# Substitutions in an antibody Fv modelled against an Hpt domain

The target is an Hpt domain-containing protein from uncultured Blautia sp.

Target sequence: MTLEELYQEIGGNYHDIQERLRKEERIQKFVLLFLKDNSYQDFIQAMENGNTEEAFRVIHTLKGACMNLSFDALYQVSSEITEAIWYGKRT

Starting Fv, numbered sequentially along each chain: VH: EVQLVESGGGLVQPGGSLRLSCAASEITFSKFVMRWVRQAPGKGLEWVSDIDSLGNALYADSVKGRFSISRDNSKNTMYLQMSDLRAEDTAVYYCARNAGSSLREKAVWGQGTTVTVSS VL: DIQMTQSPASLSASVGDRVTISCQASQDVSFEVNWYQHKPGRAPKLLIFDSKLLQTGVPSRFSGSGSGTHFTLTISSLQPEDIATYYCLQSWSTNRTFGGGTKVEIK

Structure prediction before any mutation:
């Protein structure tokens, strides 16, 4: 699977990431680092433990990673989750 | 196209009350965070309050305890109930719909309503 | 409270110039910074959200960068219609705060 095919599969913006990082080697390196990340499992575990502060930190970090990698669809989902915890936790 | 229209501004004496309204033209109002921002004469922008889709609210420290934000999603309308008004609350008040979680759902602003607090 | 300090307070530049406006946060606000354009008698307009994402319909000559405590808004080629006051806003804390604004004028 090519990087462009991966971005299409996940609803990302491959053109945007090419403009910003220029070299496919750099894009591939950061994508591989993202795929090794445990953020989803860490988020689920924090929610199961009732630790909303940790859950927020984890999902907000994921939102930032998705923004930086131009993972537009995942950015939208992580942004919705971040917002829901943000207002609920802070009121 | 989404349009926001503020109303309810006017002249009020210190210690008085006003309720501002912000009416939206679209049925998708209910899923967005809504916001009040104000600008006093000769001053910069100041954030006042946010309200999320579930009615959870945040307030600037300068208005906390005096202002109350609410929404009626069935009427696509947001409200700002202002109490114990002070001279420093004199401003143009803008309502805004924040950008949605979709990158294509843009922020929308009203044209503002003026509140003047003067004895 | 998190203070947002903008610099410069005002600037004057020629059409076609590259303009950079800075915003410094008193505490780490991650990437939760927006940039707004405000013209007298008009509603404010969102330009940049989450420090670097361009709002739909905003010209590509506008860009944002930064994370943590230092943020910039850049206009790559200033146009006459860009005369306005520009504001940063942090949305990290429950007390959201604007910077003091930067007034941009044409020489």
């Amino acid at each position: 699977m090519t990087l462009e095919e991966l971005y299409q599969e996940i609803g990302g913006n491959y053109h945007d990431i090419q403009e910003r990082l220029r070299k496919e080697e750099r894009i591939q390196k950061f994508v591989l680092l993202f795929l090794k990340d445990n953020s989803y499992q860490d988020f689920i575990q924090a929610m199961e433990n009732g630790n909303t502060e940790e859950a927020f930190r984890v999902i907000h970090t994921l939102k930032g990673a998705c923004m930086n990698l131009s993972f537009d669809a995942l950015y939208q989902v992580s942004s919705e989750i971040t917002e829901a915890i943000w207002y609920g936790k802070r009121t | 196209e989404v349009q926001l229209v503020e109303s309810g501004g006017g002249l009020v004496q210190p210690g008085g009350s006003l309720r501002l309204s912000c009416a939206a033209s679209e049925i998708t109002f209910s899923k967005f965070v809504m916001r009040w921002v104000r600008q006093a004469p000769g001053k910069g922008l100041e954030w006042v309050s946010d309200i999320d889709s579930l009615g959870n609210a945040l307030y600037a420290d300068s208005v906390k305890g005096r202002f109350s934000i609410s929404r009626d999603n069935s009427k696509n309308t947001m409200y700002l109930q202002m109490s114990d008004l002070r001279a420093e609350d004199t401003a143009v008040y803008y309502c805004a719909r924040n950008a949605g979680s979709s990158l294509r759902e843009k922020a929308v602003w009203g044209q503002g309503t003026t509140v003047t607090v003067s004895s | 409270d998190i203070q947002m300090t903008q610099s410069p307070a005002s600037l004057s530049a020629s059409v076609g110039d590259r303009v950079t406006i800075s915003c410094q946060a008193s505490q780490d606000v991650s990437f939760e910074v927006n940039w707004y354009q405000h013209k007298p008698g008009r509603a404010p307009k969102l330009l940049i959200f989450d420090s670097k994402l361009l709002q739909t319909g905003v010209p590509s000559r506008f860009s944002g960068s930064g994370s943590g405590t230092h943020f910039t808004l850049t206009i790559s080629s200033l146009q006459p219609e860009d005369i306005a006051t520009y504001y940063c806003l942090q949305s990290w804390s429950t007390n959201r705060t604007f910077g003091g604004g930067t007034k941009v004028e044409i020489k």

All structures and binding effects below are computed estimates, not measurements.

## Step 1: VH A57I and VL K52R

Placed in the starting design, these substitutions favorably shift predicted binding. VL Lys52 packs on target Met67 and hydrogen-bonds to Asn68, whereas arginine bonds to the Met67 backbone and packs against Arg20, despite their like charges. VH residue 57 only grazes target Thr91 in either form. The arginine is the likelier contributor, although it is not tested alone. This variant becomes the reference.

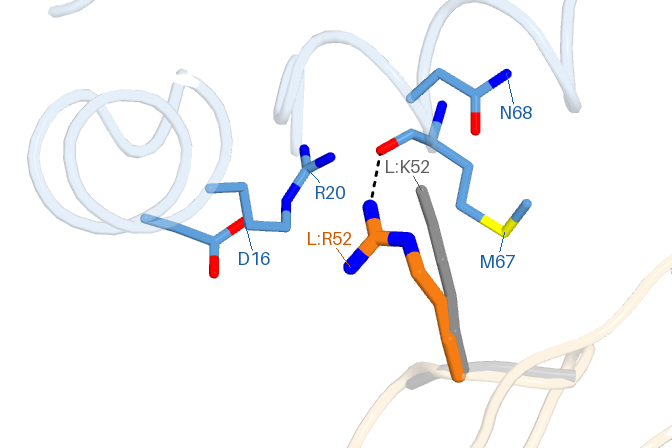
VL K52R near target Arg20, Met67 and Asn68, with the old side chain gray, the new one orange and target residues blue. These views use one predicted model apiece and draw its polar contacts as dashes; the text counts only contacts that most of the models share.

## Step 2: VH D50N and VL D50A

As a result of this pair, predicted affinity falls sharply. In the reference, VH Asp50 hydrogen-bonds to target Tyr87, while VL Asp50 forms a salt bridge with target Lys63 and a hydrogen bond with Tyr75. The variant has no reliable pose, so the importance of either carboxylate can only be inferred. The reference stays.

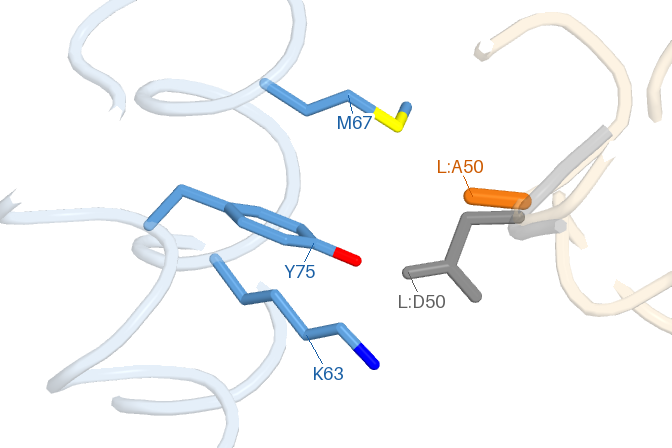
VL D50A, laid onto the earlier pose, with target Lys63, Met67 and Tyr75.

## Step 3: VH S101K and VL R52D

This pair rates as a heavy loser for predicted binding. VH Ser101 makes a backbone hydrogen bond to target Gln76, where lysine may be too long. Aspartate at VL 52 might seem to complement target Arg20, but is probably too short to replace arginine's bond to the Met67 backbone. No dependable pose emerges, and both are dropped.

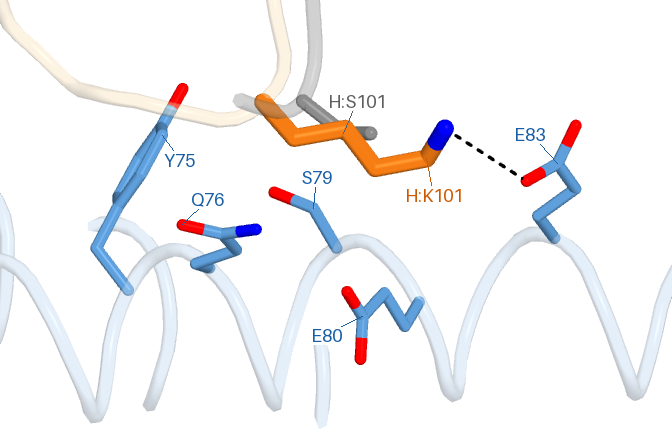
VH S101K with target Gln76, Ser79, Glu80 and Glu83.

## Step 4: VL F31I and VL D50E

In the reference, these substitutions shift computed binding very unfavorably. VL Phe31 lies across target His60, Lys63, Gly64 and Met67, a patch that branched isoleucine may cover poorly. Glutamate keeps the charge of VL Asp50 but extends its reach, possibly misaligning it with target Lys63. The variant cannot be placed with confidence and is discarded.

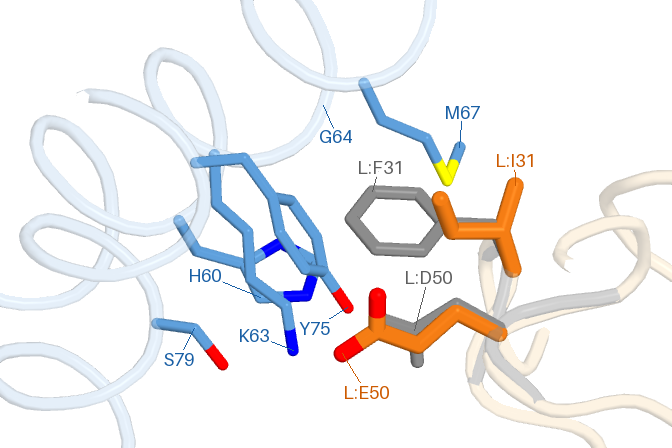
VL F31I and D50E, laid onto the earlier pose, with target His60, Lys63, Met67 and Tyr75.

## Step 5: VL R52Q and VL L53I

With these substitutions, expected affinity decreases. VL Gln52 packs on target Met67 and bonds to Asn68, as the original lysine does, giving up arginine's backbone bond and Arg20 packing. VL Ile53 keeps leucine's contacts with target Met67 and Tyr75. The loss therefore seems to lie at VL 52, where relieving charge repulsion is apparently not enough. The reference is unchanged.

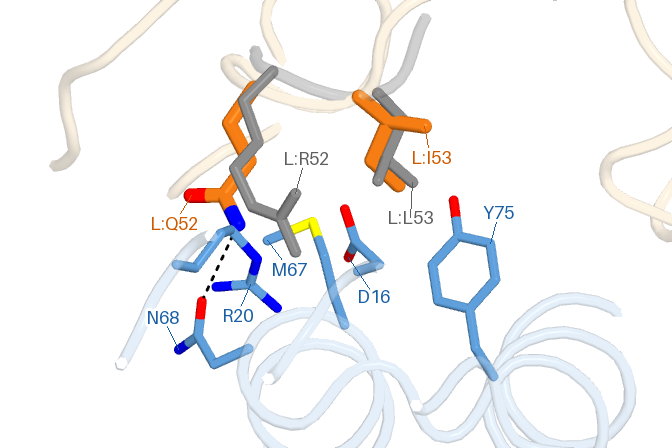
VL R52Q and L53I with target Arg20, Met67, Asn68 and Tyr75.

## Step 6: VH V33G and VL S30A

The predictions make this pair a major loser. Glycine removes the packing of VH Val33 on target Tyr87, and VH Asp50 also loses its hold on that tyrosine. VL residue 30 merely brushes target His60 before and after. This suggests that valine supports the whole Tyr87 site. Neither substitution is kept.

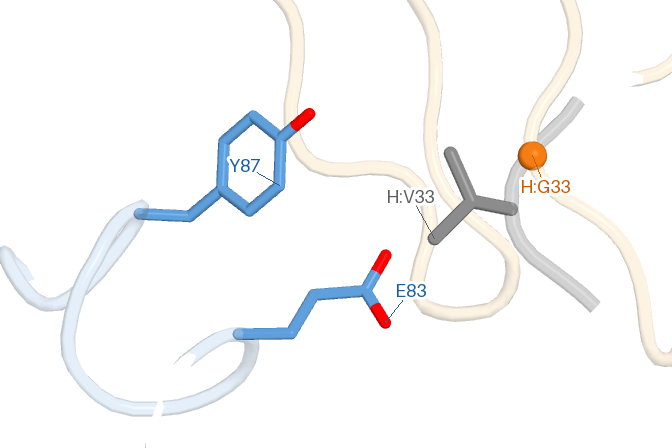
VH V33G with target Glu83 and Tyr87.

## Step 7: VL F31Y and VL T94V

Introduced into the reference, these substitutions move predicted binding in a favorable direction. VL Tyr31 preserves the ring's packing and adds hydrogen bonds to target His60 and to the backbones of His60 and Gly64. VL Val94 packs on target Arg90, which threonine only skims in the reference. VH Asn56 gains a bond to target Thr91, while VL Glu32 and Trp92 lose their packing on target Trp86. Either substitution could explain the gain, and both enter the new reference.

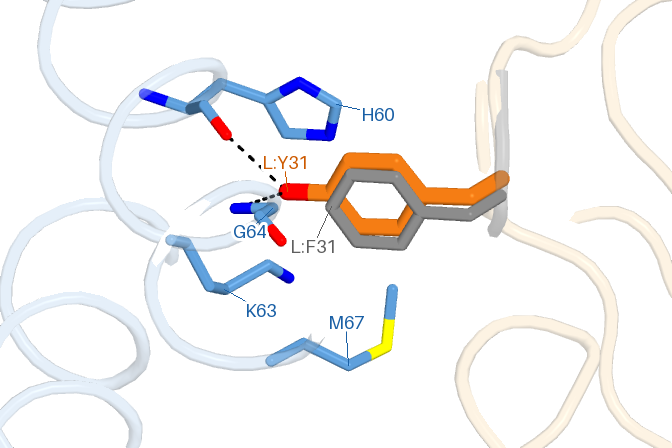
VL F31Y with target His60, Lys63, Gly64 and Met67.

## Step 8: VH N56D and VL S93G

Following these substitutions, computed affinity drops steeply. VH Asn56 packs on target Tyr87 and bonds to Thr91, and aspartate removes its side-chain hydrogen-bond donor. VL Ser93 hardly reaches target Trp86, but glycine could loosen its loop. With the pose uncertain, both explanations are tentative. The reference stands.

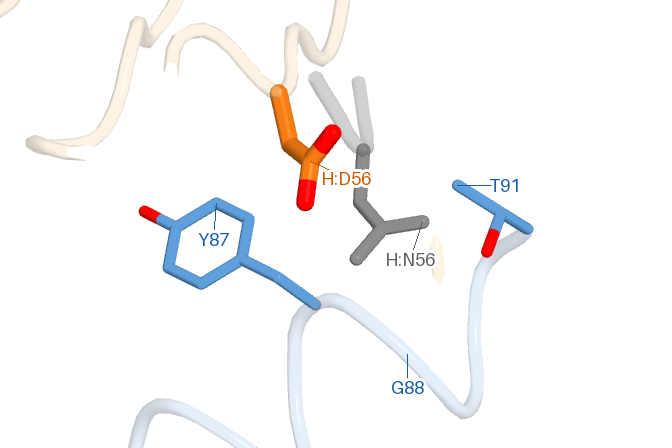
VH N56D with target Tyr87, Gly88 and Thr91.

## Step 9: VH D52A, VH L54Q and VH L58I

This trio is a predicted winner for binding. VH Ala52 packs on target Tyr87 as aspartate does, perhaps sparing the cost of burying a charge. VH Ile58 keeps leucine's contacts with target Trp86, Tyr87 and Arg90, and VH residue 54 makes no lasting contact in either form.

Elsewhere, VH Asn56 exchanges target Thr91 for a bond to the Tyr87 backbone, VH Arg104 gains packing on target Gln76, and VL Val94 reaches target Trp86. The benefit may come from this resettling, and no single substitution can be credited. All three pass into the reference.

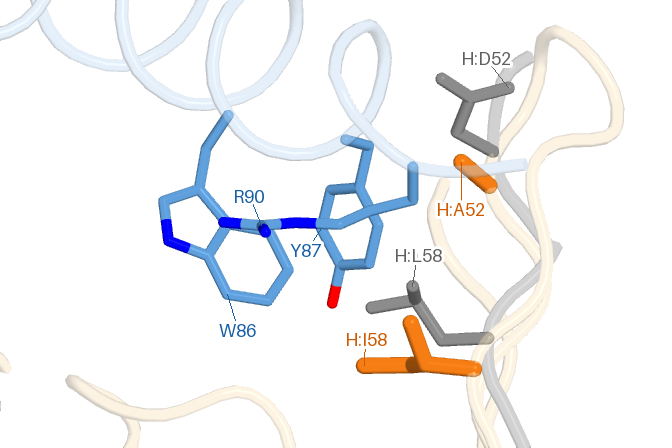
VH L58I and D52A with target Trp86, Tyr87 and Arg90.

## Step 10: VH L103T and VL E32A

Added to the reference, this pair shifts modelled binding strongly for the worse. VH Thr103 retains target Tyr75 but loses leucine's packing on Asp72 and its backbone bond to Gln76. VL Ala32 gives up glutamate's salt bridge with target Lys63 and hydrogen bond to His60. Both sites are plausibly weakened, and the variant is rejected.

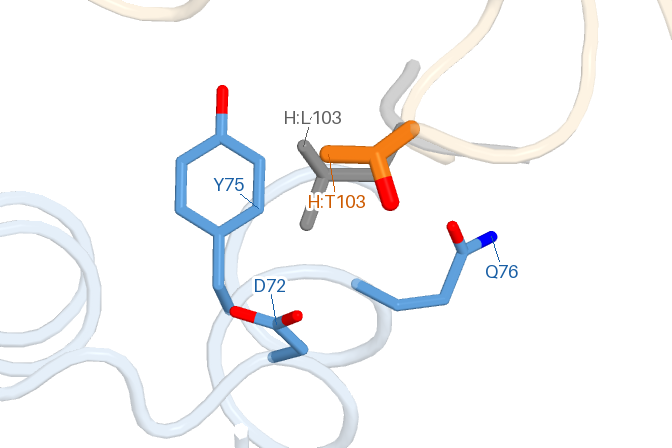
VH L103T with target Asp72, Tyr75 and Gln76.

## Step 11: VH L103I and VL S93P

As a consequence of this pair, predicted affinity is much lower. VH Ile103 still packs on target Asp72 and Tyr75, but the backbone bond to Gln76 disappears, as does that from VH Ser101 to target Ser79. VL Pro93 gains a backbone bond to target Trp86, while VH Ile58 loses contact with it. Branching near the backbone may disturb CDR-H3, though proline could share the blame. The reference is retained.

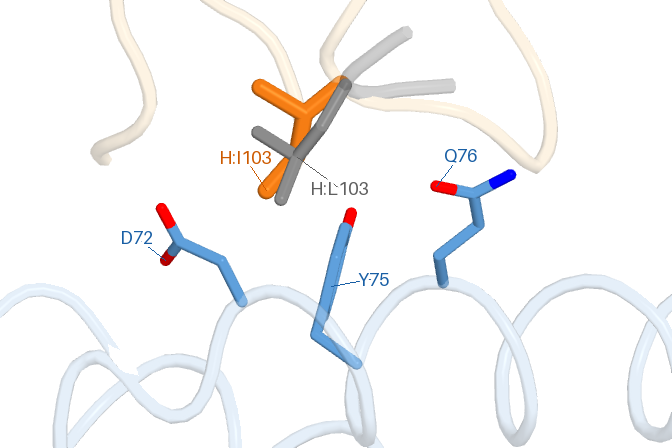
VH L103I with target Asp72, Tyr75 and Gln76.

## Step 12: VH S101M and VL D50F

These substitutions count as a severe predicted loser. In the reference, VH Ser101 hydrogen-bonds to target Glu83 and makes a backbone bond to Ser79, while VL Asp50 pairs with target Lys63. Larger nonpolar side chains probably suit neither polar site, and no trustworthy pose results. Both are set aside.

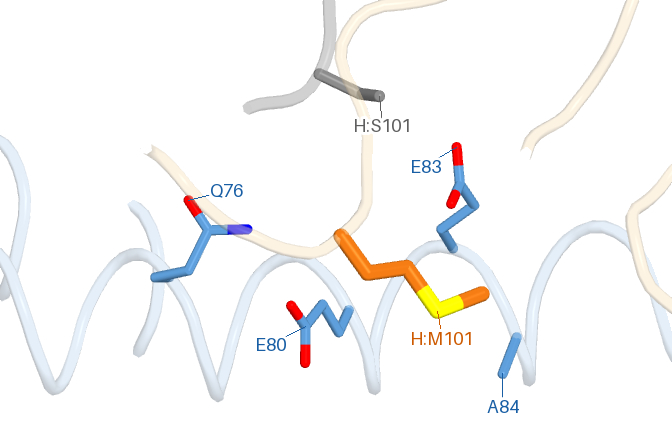
VH S101M, laid onto the earlier pose, with target Gln76, Glu80 and Glu83.

## Step 13: VH L103F and VL D50N

Placed in the reference, this pair shifts expected binding unfavorably. VH Phe103 keeps the packing on target Asp72 and Tyr75 but, like threonine and isoleucine, lacks the backbone bond to Gln76. VL Asn50 preserves the hydrogen bond to target Tyr75 and loses the Lys63 salt bridge. This milder setback suggests that aspartate's shape matters alongside its charge. The reference remains.

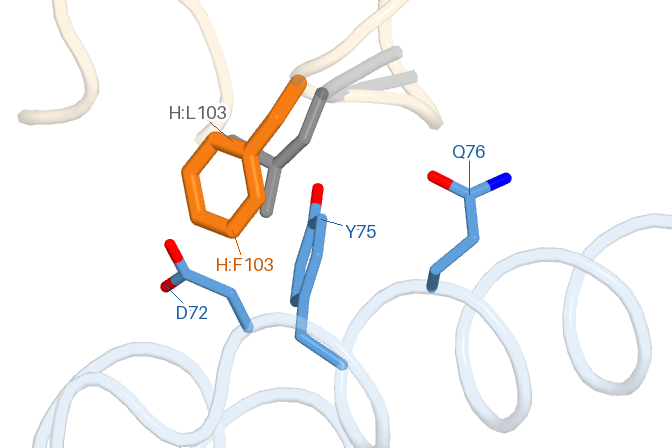
VH L103F with target Asp72, Tyr75 and Gln76.

## Step 14: VH V33F, VH R35L and VL D50Y

With this trio, computed affinity declines greatly. VH Val33 fits against target Glu83 and Tyr87, where a ring may be too bulky, and VH Arg35 only grazes Tyr87. Tyrosine at VL 50 cannot form the salt bridge to target Lys63. The binding mode becomes uncertain, leaving the causes unresolved, and none is adopted.

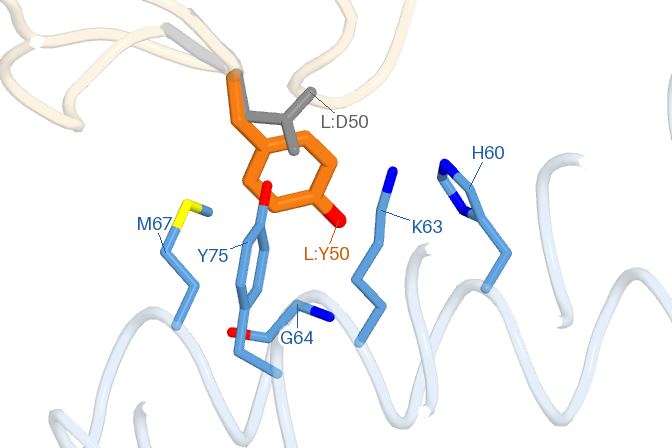
VL D50Y, laid onto the earlier pose, with target Lys63, Met67 and Tyr75.

## Step 15: VH V33F and VL S93R

This pair is predicted to lose by a wide margin. VH Phe33 gives up valine's packing on target Glu83 and scarcely meets Tyr87, and VH Ser102 loses its bond to target Gln76. VL Arg93, like serine, stays at the fringe of target Trp86. A poor fit at VH 33 is the likelier cause. The reference is kept.

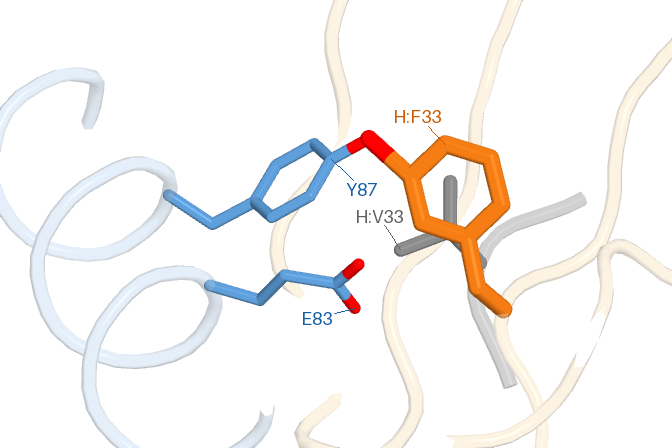
VH V33F with target Glu83 and Tyr87.

## Step 16: VH V33Y, VL F49Y and VL V94F

In the reference, these substitutions turn predicted binding sharply downward. VH Tyr33 keeps target Glu83 but loses Tyr87. VL Tyr49 still packs on target Tyr75, and VL Phe94 on target Trp86 and Arg90. Meanwhile, VH Ser101, Ser102 and Leu103 lose hydrogen bonds to target Ser79 and Gln76, suggesting that added bulk displaces CDR-H3. The variant is not carried forward.

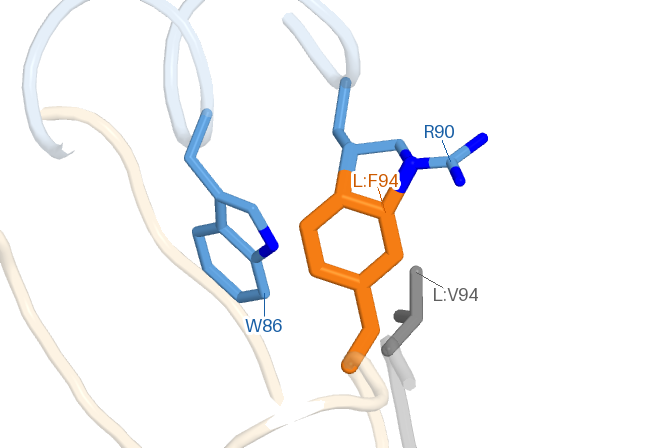
VL V94F with target Trp86 and Arg90.

## What the target favors

The best design comes from step 9 and carries VH D52A, L54Q, A57I and L58I with VL F31Y, K52R and T94V. Its predicted binding is far better than that of the start, and its interface is modelled with confidence.

Final sequence: VH: EVQLVESGGGLVQPGGSLRLSCAASEITFSKFVMRWVRQAPGKGLEWVSDIASQGNIIYADSVKGRFSISRDNSKNTMYLQMSDLRAEDTAVYYCARNAGSSLREKAVWGQGTTVTVSS VL: DIQMTQSPASLSASVGDRVTISCQASQDVSYEVNWYQHKPGRAPKLLIFDSRLLQTGVPSRFSGSGSGTHFTLTISSLQPEDIATYYCLQSWSVNRTFGGGTKVEIK

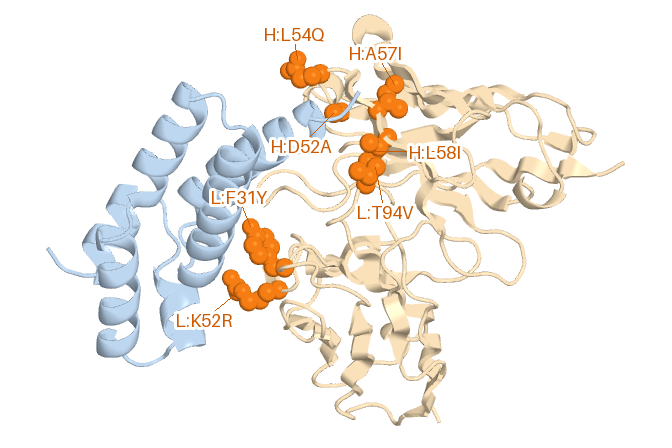
The final complex, with the target pale blue, the binder pale orange and side chains that differ from the start as orange spheres.

Because substitutions were made in groups, the preferences at individual positions are inferences. Around target Tyr87, the predictions favor compact packing from VH Val33 and Ala52, with hydrogen bonds from VH Asp50, VH Asn56 and VL Arg96. Aliphatic VH Ile58 and VL Val94 cover the neighboring target Trp86 and Arg90.

At target His60 and Lys63, they favor a hydrogen-bonding ring, VL Tyr31, and the carboxylates of VL Glu32 and Asp50, with VL Trp92 packing on target Phe56 and His60. VL Arg52 suits the target Met67 backbone despite nearby Arg20. Along the target helix from Asp72 to Glu83, they favor small, polar VH Ser101 and Ser102, with VH Leu103 and VL Leu53 against target Tyr75.

The predictions argue against glycine or aromatics at VH 33, long side chains at VH 101, and replacing VH Leu103, VL Glu32 or VL Asp50. Every variant that alters VL Asp50 fares worse, even when the charge is conserved.